Scientist: The target is a bacterial 2OG-Fe(II) oxygenase: MTEPLIKPFAHPVNDTLMRALFFPNEFSPEECQRLQAIPADADLTRHYQQIAAQDMPVYTQNGRFESELLPYQPQNEWLFDRLGKILQSVNQDYYQFELGNLAGTQRVNFGPGDYLDWHLELGEGLFSLRKISLILFLSPASEYTGGKLEIGSSSQRHQNQSQGSLLIFPAYFMTRIHAVQSGKLAFLQTWVHGKNPFA

The starting antibody Fv, numbered sequentially along each chain, is: VH: EVKLVESGGGLVKPGGSLKLSCAASGFTVSDYAMSWVRQTADKRLEWVASITTGGTTYYSGSVKGRFTISRDIARNILYLQMSSLRSEDTAMYYCARDFWLIPIMAYWGQGTLVTVSA VL: DVVVTQTPLSLPVSLGDQASISCRSSQSLLNSDGEIYFEWYLQKPGQSPKLLIYKVYGRYSGVPDRFSGSGSGTDFTLKISRVEAEDLGVYYCFQVLNYPRTFGGGTKLEIK

Modelled complex:
Amino acid sequence: MTEPLIKPFAHPVNDTLMRALFFPNEFSPEECQRLQAIPADADLTRHYQQIAAQDMPVYTQNGRFESELLPYQPQNEWLFDRLGKILQSVNQDYYQFELGNLAGTQRVNFGPGDYLDWHLELGEGLFSLRKISLILFLSPASEYTGGKLEIGSSSQRHQNQSQGSLLIFPAYFMTRIHAVQSGKLAFLQTWVHGKNPFA
Amino acid sequence: EVKLVESGGGLVKPGGSLKLSCAASGFTVSDYAMSWVRQTADKRLEWVASITTGGTTYYSGSVKGRFTISRDIARNILYLQMSSLRSEDTAMYYCARDFWLIPIMAYWGQGTLVTVSA
Amino acid sequence: DVVVTQTPLSLPVSLGDQASISCRSSQSLLNSDGEIYFEWYLQKPGQSPKLLIYKVYGRYSGVPDRFSGSGSGTDFTLKISRVEAEDLGVYYCFQVLNYPRTFGGGTKLEIK
């Protein structure tokens, strides 16, 4: 993993808590193709959608997109191992949250007209336990127009969505995805939860 | 590929001590949460202890204060140090791999038998 | 502690029958990712327990589609649409959201 522009936490004050982290070229184009080919789990996806409709209503009220959950299976362990190690390293070096479990990893697709307006990764119920969000861009940027991801922090604007890059940020950040005009924006997203909400 | 092999079981008297080992191959023990699970003769399963990737330990109430889970990362071995053993600790002891951020025990060893009797 | 109550304790069947096993948790096992941290394990005679279903619905590798899980945050069911001889053994439910992690008491699936 290449070092981000923001230096790791070095003293009791932690300025990185307000910083999103971007890691280019973490997954190869070949790996991104493998990830797009993983069969989704229809039963896990359906259950998630029912809960999210209740406890994360912004996804349906202020967004239009498709998502599906990727199953934990022996042939996919390499993905979950790699995401877990990345998130552990980022948390150790930057955020130092108390972490519990990796959430279900989702493949998310935005076709023409699809969008997700300003939201937090935090929601009601158990969605209040989210600590860190990770986005891995799967589609080449040349294959779509629109679909820009924005971070609402006054000092940050994400400008790069290149295939194989990671965007990692605390769950309390405001983000949005502008409407896709043509083509398809695809990414993986996962979250790490704590046992408790932010204190 | 992933393989867990328990050892160190045997017969021990009440009040005695025993150290179980779980040799792991195909992965590094510090990359995953690891657990001990035991099964008594009536076939009931009881989770005994876990150690997280960061080294935090958890114990069932029935063993807390008497058992210590630990690991030797260099040798890739998980341990269960048992002390103040009681007859109700008699069980088959299994080593299992959790996943760091996905609590799924997909990989289990074959178990090692601990018998505590006078 | 989370108590997981499993019923029945013994389930005699004929081959080809449908089987249904229930578990109830004393606390909700629903996590913020919309998933329920509840699992089913099968132990065949002479073997270690093996993961069958994770997150209520997910069939682990090699598990036939005649097995299906369902449930809410507290009530869970495992169904086997047509029992085969290889399905015989003891089934356990297991909650993995809270420490201490807790198993149900087991259900022995056996021939009538």
């Amino acid at each position: 993993m290449t070092e981000p522009l923001i230096k790791p936490f070095a003293h009791p004050v932690n300025d990185t808590l307000m910083r999103a982290l971007f890691f280019p070229n973490e997954f190869s184009p070949e790996e991104c193709q493998r990830l797009q080919a993983i069969p989704a789990d229809a039963d896990l996806t359906r259950h998630y959608q029912q809960i999210a409709a209740q406890d994360m209503p912004v996804y349906t009220q202020n967004g239009r997109f498709e998502s599906e959950l990727l199953p934990y299976q022996p042939q996919n362990e390499w993905l979950f191992d790699r995401l877990g190690k990345i998130l552990q390293s980022v948390n150790q070096d930057y955020y130092q949250f108390e972490l519990g479990n990796l959430a279900g990893t989702q493949r998310v697709n935005f076709g023409p007209g699809d969008y997700l307006d300003w939201h937090l990764e935090l929601g009601e119920g158990l969605f209040s336990l989210r600590k860190i969000s990770l986005i891995l861009f799967l589609s080449p940027a040349s294959e779509y127009t629109g679909g820009k991801l924005e971070i609402g922090s006054s000092s940050q604007r994400h400008q790069n969505q290149s295939q194989g890059s990671l965007l990692i940020f605390p769950a309390y950040f405001m983000t949005r995805i502008h409407a896709v005009q043509s083509g398809k924006l695809a990414f993986l997203q996962t979250w790490v939860h704590g046992k408790n909400p932010f204190a | 590929e992933v393989k867990l092999v328990e050892s160190g079981g045997g017969l021990v008297k009440p009040g005695g001590s025993l150290k179980l080992s779980c040799a792991a191959s195909g992965f590094t023990v510090s990359d995953y949460a690891m657990s001990w699970v035991r099964q008594t003769a009536d076939k009931r399963l009881e989770w005994v202890a876990s150690i997280t990737t960061g080294g935090t330990t958890y114990y069932s109430g029935s063993v807390k204060g008497r058992f210590t889970i630990s690991r030797d990362i260099a040798r890739n071995i998980l341990y269960l140090q048992m002390s103040s053993l009681r007859s109700e600790d008699t069980a088959m002891y299994y080593c299992a791999r959790d996943f760091w951020l996905i609590p799924i025990m997909a990989y289990w060893g074959q178990g090692t038998l601990v018998t505590v009797s006078a | 502690d989370v108590v997981v109550t499993q019923t029945p304790l013994s389930l005699p069947v004929s081959l080809g029958d449908q089987a249904s096993i229930s578990c109830r948790s004393s606390q909700s096992l629903l996590n913020s990712d919309g998933e329920i941290y509840f699992e089913w394990y099968l132990q065949k005679p002479g073997q270690s327990p093996k993961l069958l279903i994770y997150k209520v619905y997910g069939r682990y590798s090699g598990v036939p589609d005649r097995f299906s899980g369902s449930g809410s945050g507290t009530d869970f069911t495992l169904k086997i649409s047509r029992v085969e001889a290889e399905d015989l053994g003891v089934y356990y439910c297991f909650q993995v959201l809270n420490y201490p992690r807790t198993f149900g008491g087991g259900t022995k699936l056996e021939i009538k």

All structures and binding outcomes here are computed, not measured.

The first mutant has light-chain L30I, Y37R and Y54R. L30 packs against target L126, Y37 grazes target N101 and L102, and Y54 contacts target L44 and Y72. Should I expect a boost in binding?

Colleague: No, expect a decline. No reliable pose emerges, so contacts cannot explain it. The starting design remains the current lead.

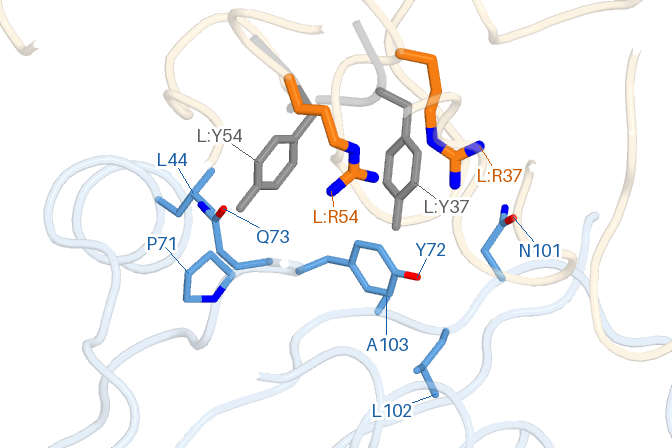
Light-chain Y54R and Y37R near target L44, Y72 and N101, with old side chains gray, new ones orange and target residues blue. Here and below, any dashes link polar atoms that lie close in one sampled model; only those that persist from model to model count as bonds in the text.

Scientist: Would heavy-chain Y32K and I104M with light-chain G34A make the binder better? Y32 hydrogen-bonds to target D81, I104 rests on target Y72, and G34 skims target H47 and I51.

Colleague: Probably, yes, by a wide margin; this becomes the current lead. K32 forms salt bridges with target E77 and D81, M104 stays on target Y72, and A34 reaches target L129. Charge pairing and added nonpolar contact may both help, but neither is isolated.

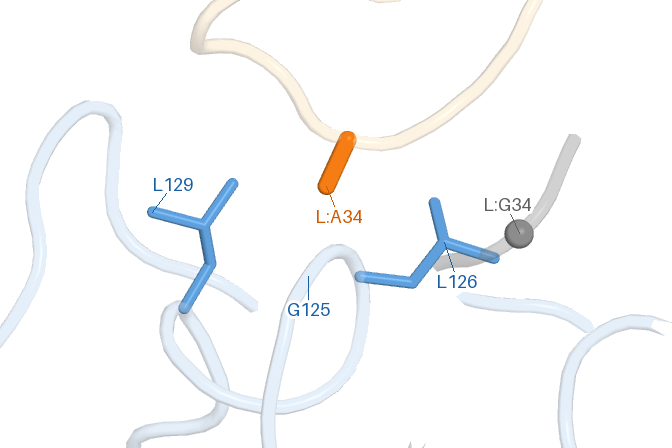
Light-chain G34A near target L126 and L129, with the old binder overlaid on the new pose.

Scientist: Heavy-chain P103 brushes target N101, and light-chain A34 touches target L129. Is the mutant with P103Y and A34G predicted to bind better?

Colleague: No, predicted worse. Y103 hydrogen-bonds to target N101, but G34 gives up target L129 and heavy-chain I102 leaves target Y72. The lost packing may outweigh the new bond.

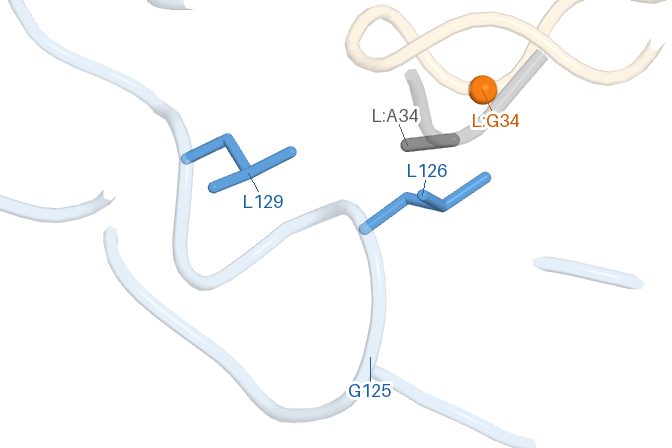
Light-chain A34G near target L126 and L129.

Scientist: Heavy-chain T53 and D98 make no steady target contact. Compared with the current lead, do T53S and D98E improve binding?

Colleague: Yes, predicted binding improves, and both carry forward. S53 only grazes target Q88, and E98 target E77, too little to explain the gain.

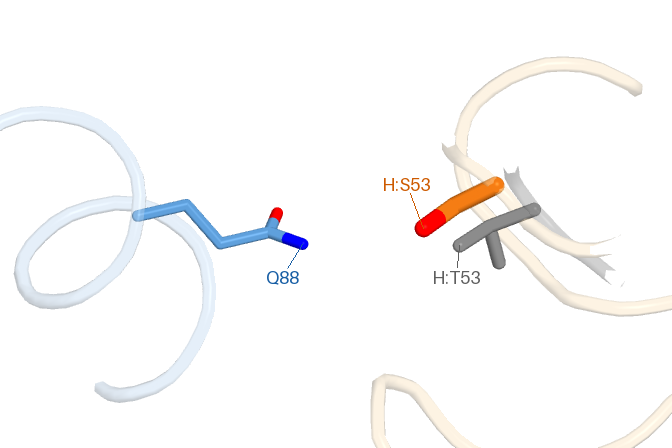
Heavy-chain T53S near target Q88.

Scientist: What's the binding verdict on light-chain E35D and Y99D? E35 hydrogen-bonds to the backbone of target G104; Y99 has no stable contact.

Colleague: Unfavorable: weaker predicted binding. The shorter D35 loses that bond, and D99 makes no lasting contact. Either edit could be responsible.

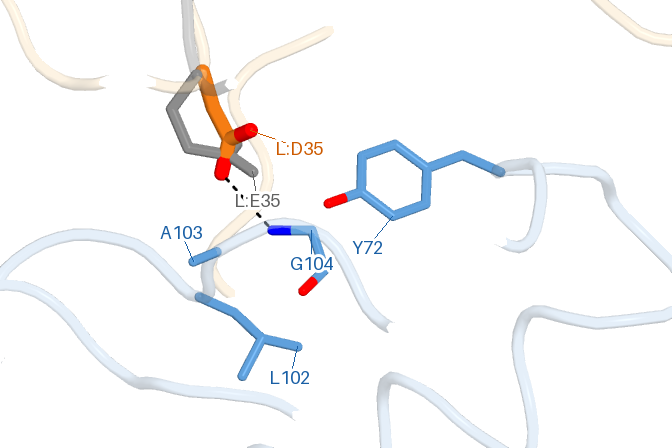
Light-chain E35D near target A103 and G104.

Scientist: Light-chain K55 lies against target Y72, while S61 touches target P74 and makes a backbone hydrogen bond with target Q73. Should I expect a boost from K55L and S61N?

Colleague: No, expect a steep decline. Those contacts all persist, leaving the drop unexplained, though removing a positive charge near an acidic target surface might matter.

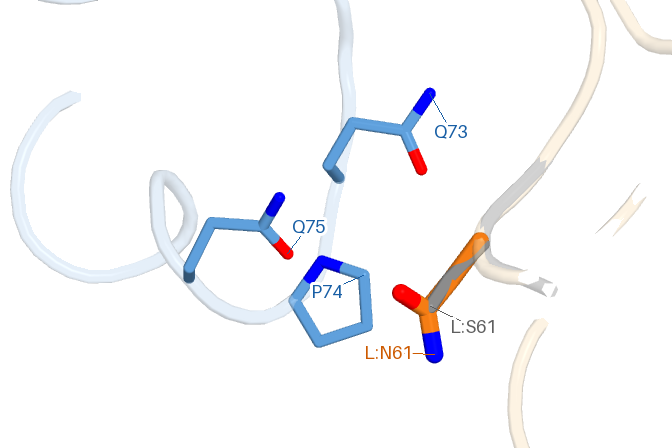
Light-chain S61N near target Q73 and P74.

Scientist: Would heavy-chain K32H and Y58W with light-chain Y57T help? K32 pairs with target E77 and D81, Y58 hydrogen-bonds to target K195, and Y57 packs against target D43 and H47, hydrogen-bonding to the latter.

Colleague: Probably not; it looks worse. H32 and W58 barely reach their partners, while T57 keeps its packing but bonds to the target's D43 backbone instead. Histidine is mostly uncharged, so the lost salt bridges are a plausible cause.

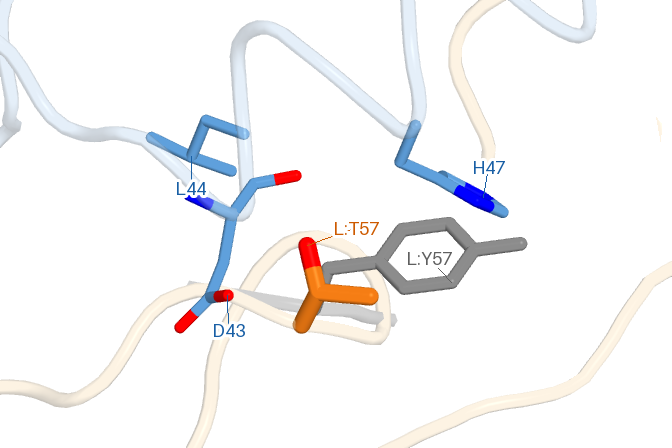
Light-chain Y57T near target D43 and H47.

Scientist: Heavy-chain F99 nestles against target Y72, Q73, E77 and F80, and Y107 hydrogen-bonds to target E77. Light-chain Y54 contacts target L44 and Y72. Is the F99L, Y107W and Y54W mutant predicted to be better?

Colleague: No, predicted far worse, with no trustworthy pose. Changing these interface aromatics together may spoil the fit, but none can be singled out.

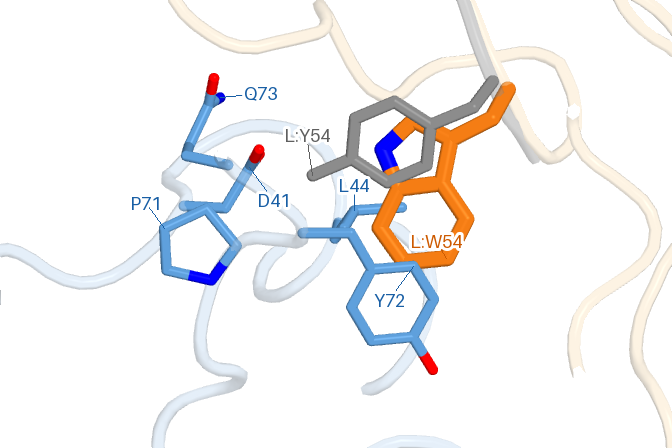
Light-chain Y54W near target L44 and Y72, with the mutant overlaid on the current lead's pose.

Scientist: Do heavy-chain T56S and W100L improve on the current lead? T56 has no steady contact; W100 covers target D81, G84, K85 and Q88, hydrogen-bonding to Q88.

Colleague: Yes, modelled binding improves, making this the current lead. S56 stays off the target. L100 releases target Q88 but keeps the rest, and heavy-chain L101 gains packing on target G84 and N101. A smaller side chain may let CDR-H3 settle against the helix, though T56S could contribute.

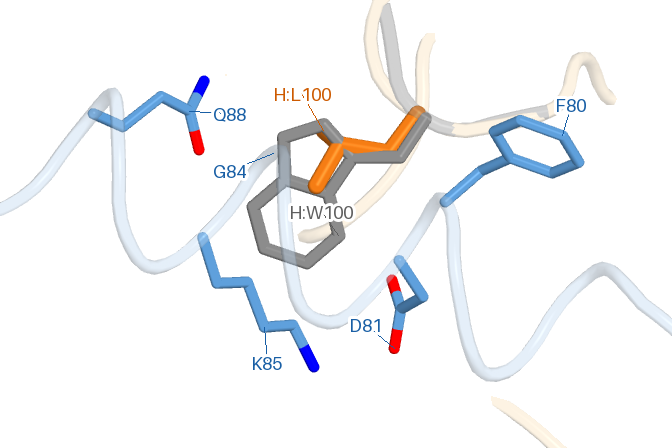
Heavy-chain W100L near target D81, G84, K85 and Q88.

Scientist: What's the verdict on light-chain E35D with I36L? E35 touches target A103 and bonds to the target's G104 backbone; I36 skims target H47.

Colleague: Indifferent: no real predicted change, so the current lead stays. D35 loses its contacts and L36 still skims target H47. The bond seems dispensable, which casts suspicion on Y99D in the earlier pairing.

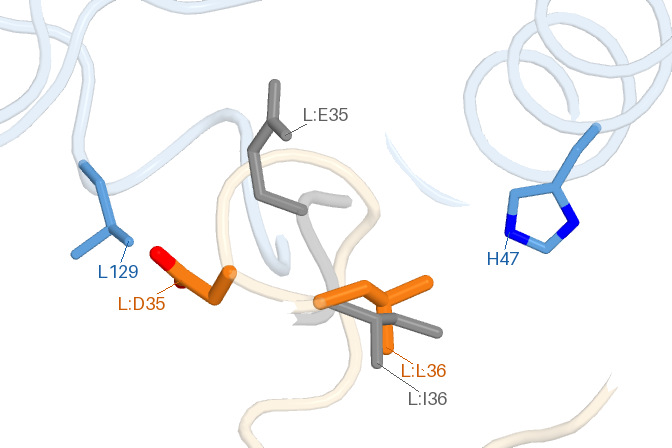
Light-chain E35D and I36L with target H47 and L129, the old binder overlaid on the new pose.

Scientist: Should I expect a boost from heavy-chain L101F with light-chain E35Q and Y54I? L101 packs against target G84, Q88, N101 and L102, sharing a backbone hydrogen bond with L102. E35 contacts target A103 and G104, and Y54 target L44 and Y72.

Colleague: No, expect no change; the current lead stands. F101 keeps the backbone bond and most packing. I54 retains only packing on target Y72, while Q35 hydrogen-bonds to that residue and touches target L69. Gains and losses may cancel.

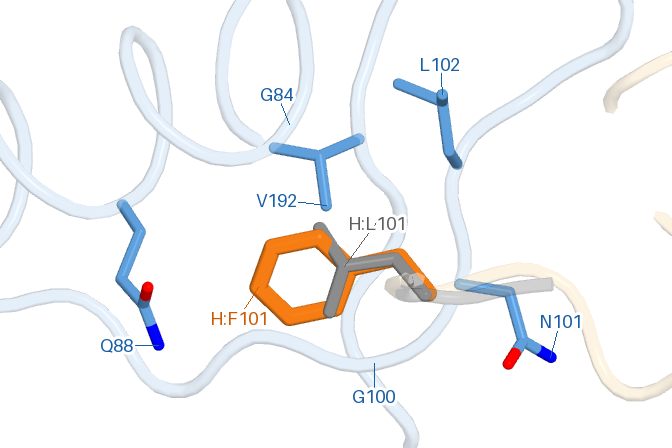
Heavy-chain L101F near target G84, Q88, N101 and L102.

Scientist: Heavy-chain I102 sits against target Y72, F80 and L102; light-chain N31 grazes target L126 and L129. Would I102W and N31H make the binder better?

Colleague: Probably not; it looks much worse. W102 keeps only target Y72, H31 loses touch, and heavy-chain F99 and L100 shed contacts. Tryptophan may be too bulky for this hydrophobic patch, although it is not tested alone.

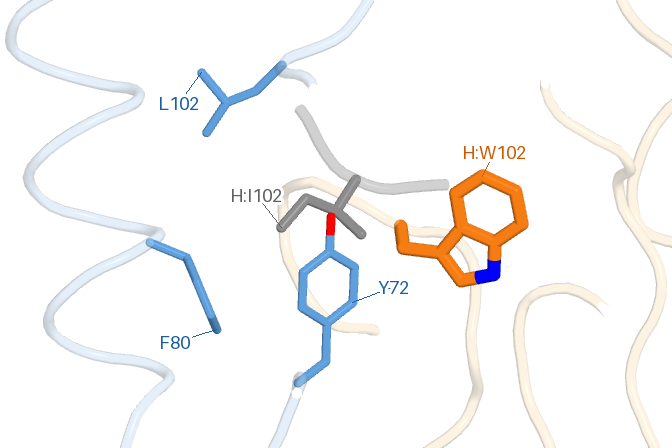
Heavy-chain I102W near target Y72, F80 and L102.

Scientist: Light-chain N31 brushes target L126 and L129, and Y37 brushes target N101. Is the N31D and Y37F mutant predicted to bind better?

Colleague: No, predicted comparable, and neither edit is kept. Both contacts remain faint, suggesting these peripheral positions tolerate similarly sized replacements.

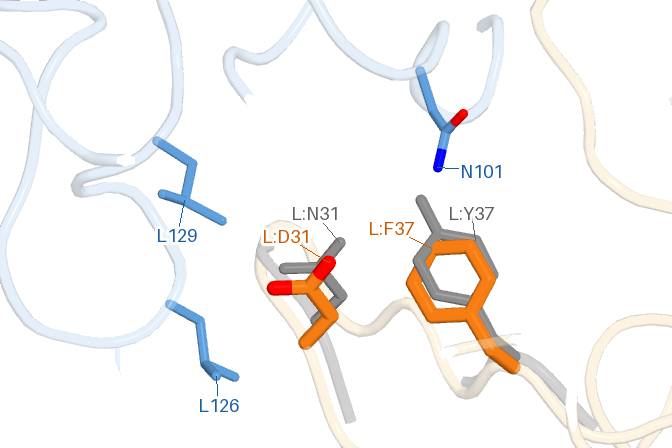
Light-chain N31D and Y37F near target N101, L126 and L129.

Scientist: Do heavy-chain L101G and light-chain L30M and S32Q improve on the current lead? L101 packs against target G84, Q88, N101 and L102. L30 and S32 graze target L126, and S32 also target F127, L129 and H193.

Colleague: No, predicted binding declines. G101 keeps the backbone bond to target L102 but loses the packing, M30 skims target H47, and Q32 loses contact. Since a mutant with phenylalanine at heavy-chain 101 holds level, that position probably needs a hydrophobic side chain.

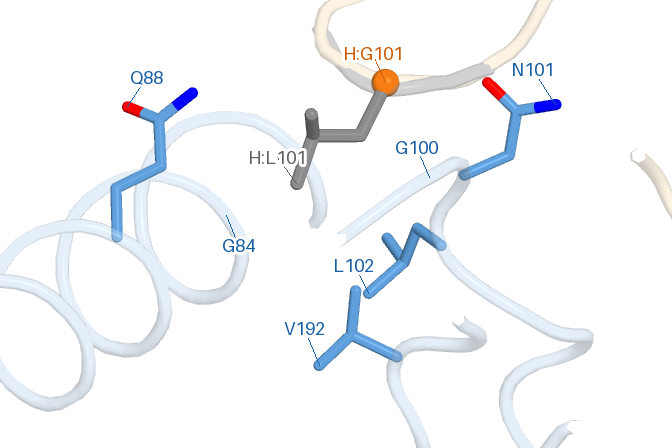
Heavy-chain L101G near target G84, Q88, N101 and L102.

Scientist: Which design is best overall?

Colleague: The one carrying heavy-chain Y32K, T53S, T56S, D98E, W100L and I104M with light-chain G34A. It has a confident modelled interface and is predicted to bind far better than the start: VH: EVKLVESGGGLVKPGGSLKLSCAASGFTVSDKAMSWVRQTADKRLEWVASITSGGSTYYSGSVKGRFTISRDIARNILYLQMSSLRSEDTAMYYCAREFLLIPMMAYWGQGTLVTVSA VL: DVVVTQTPLSLPVSLGDQASISCRSSQSLLNSDAEIYFEWYLQKPGQSPKLLIYKVYGRYSGVPDRFSGSGSGTDFTLKISRVEAEDLGVYYCFQVLNYPRTFGGGTKLEIK

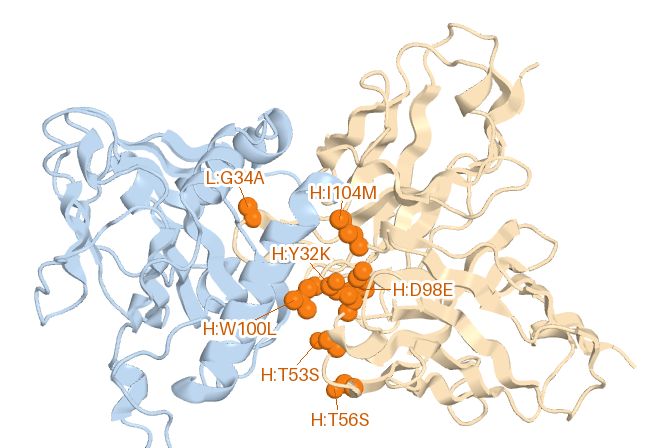
The final complex, with the target pale blue, the binder pale orange and changed side chains as orange spheres.

Scientist: What does this target want from a binder?

Colleague: The predictions favor a hydrophobic CDR-H3 over target Y72, F80, G84 and L102: heavy-chain F99, L100, leucine or phenylalanine at 101, I102 and M104. Alongside it, they favor complementary charge, with heavy-chain K32 and R97 facing target E77 and D81, and heavy-chain D31 facing target K85. Light-chain Y54, K55, Y57 and S61 cover target L44, H47, Y72 and P74, while light-chain D33 pairs with target R130.

With the caveat that edits come in groups, the predictions argue against glycine at heavy-chain 101, tryptophan at 102, histidine at 32, arginine or tryptophan at light-chain 54, and light-chain K55L with S61N.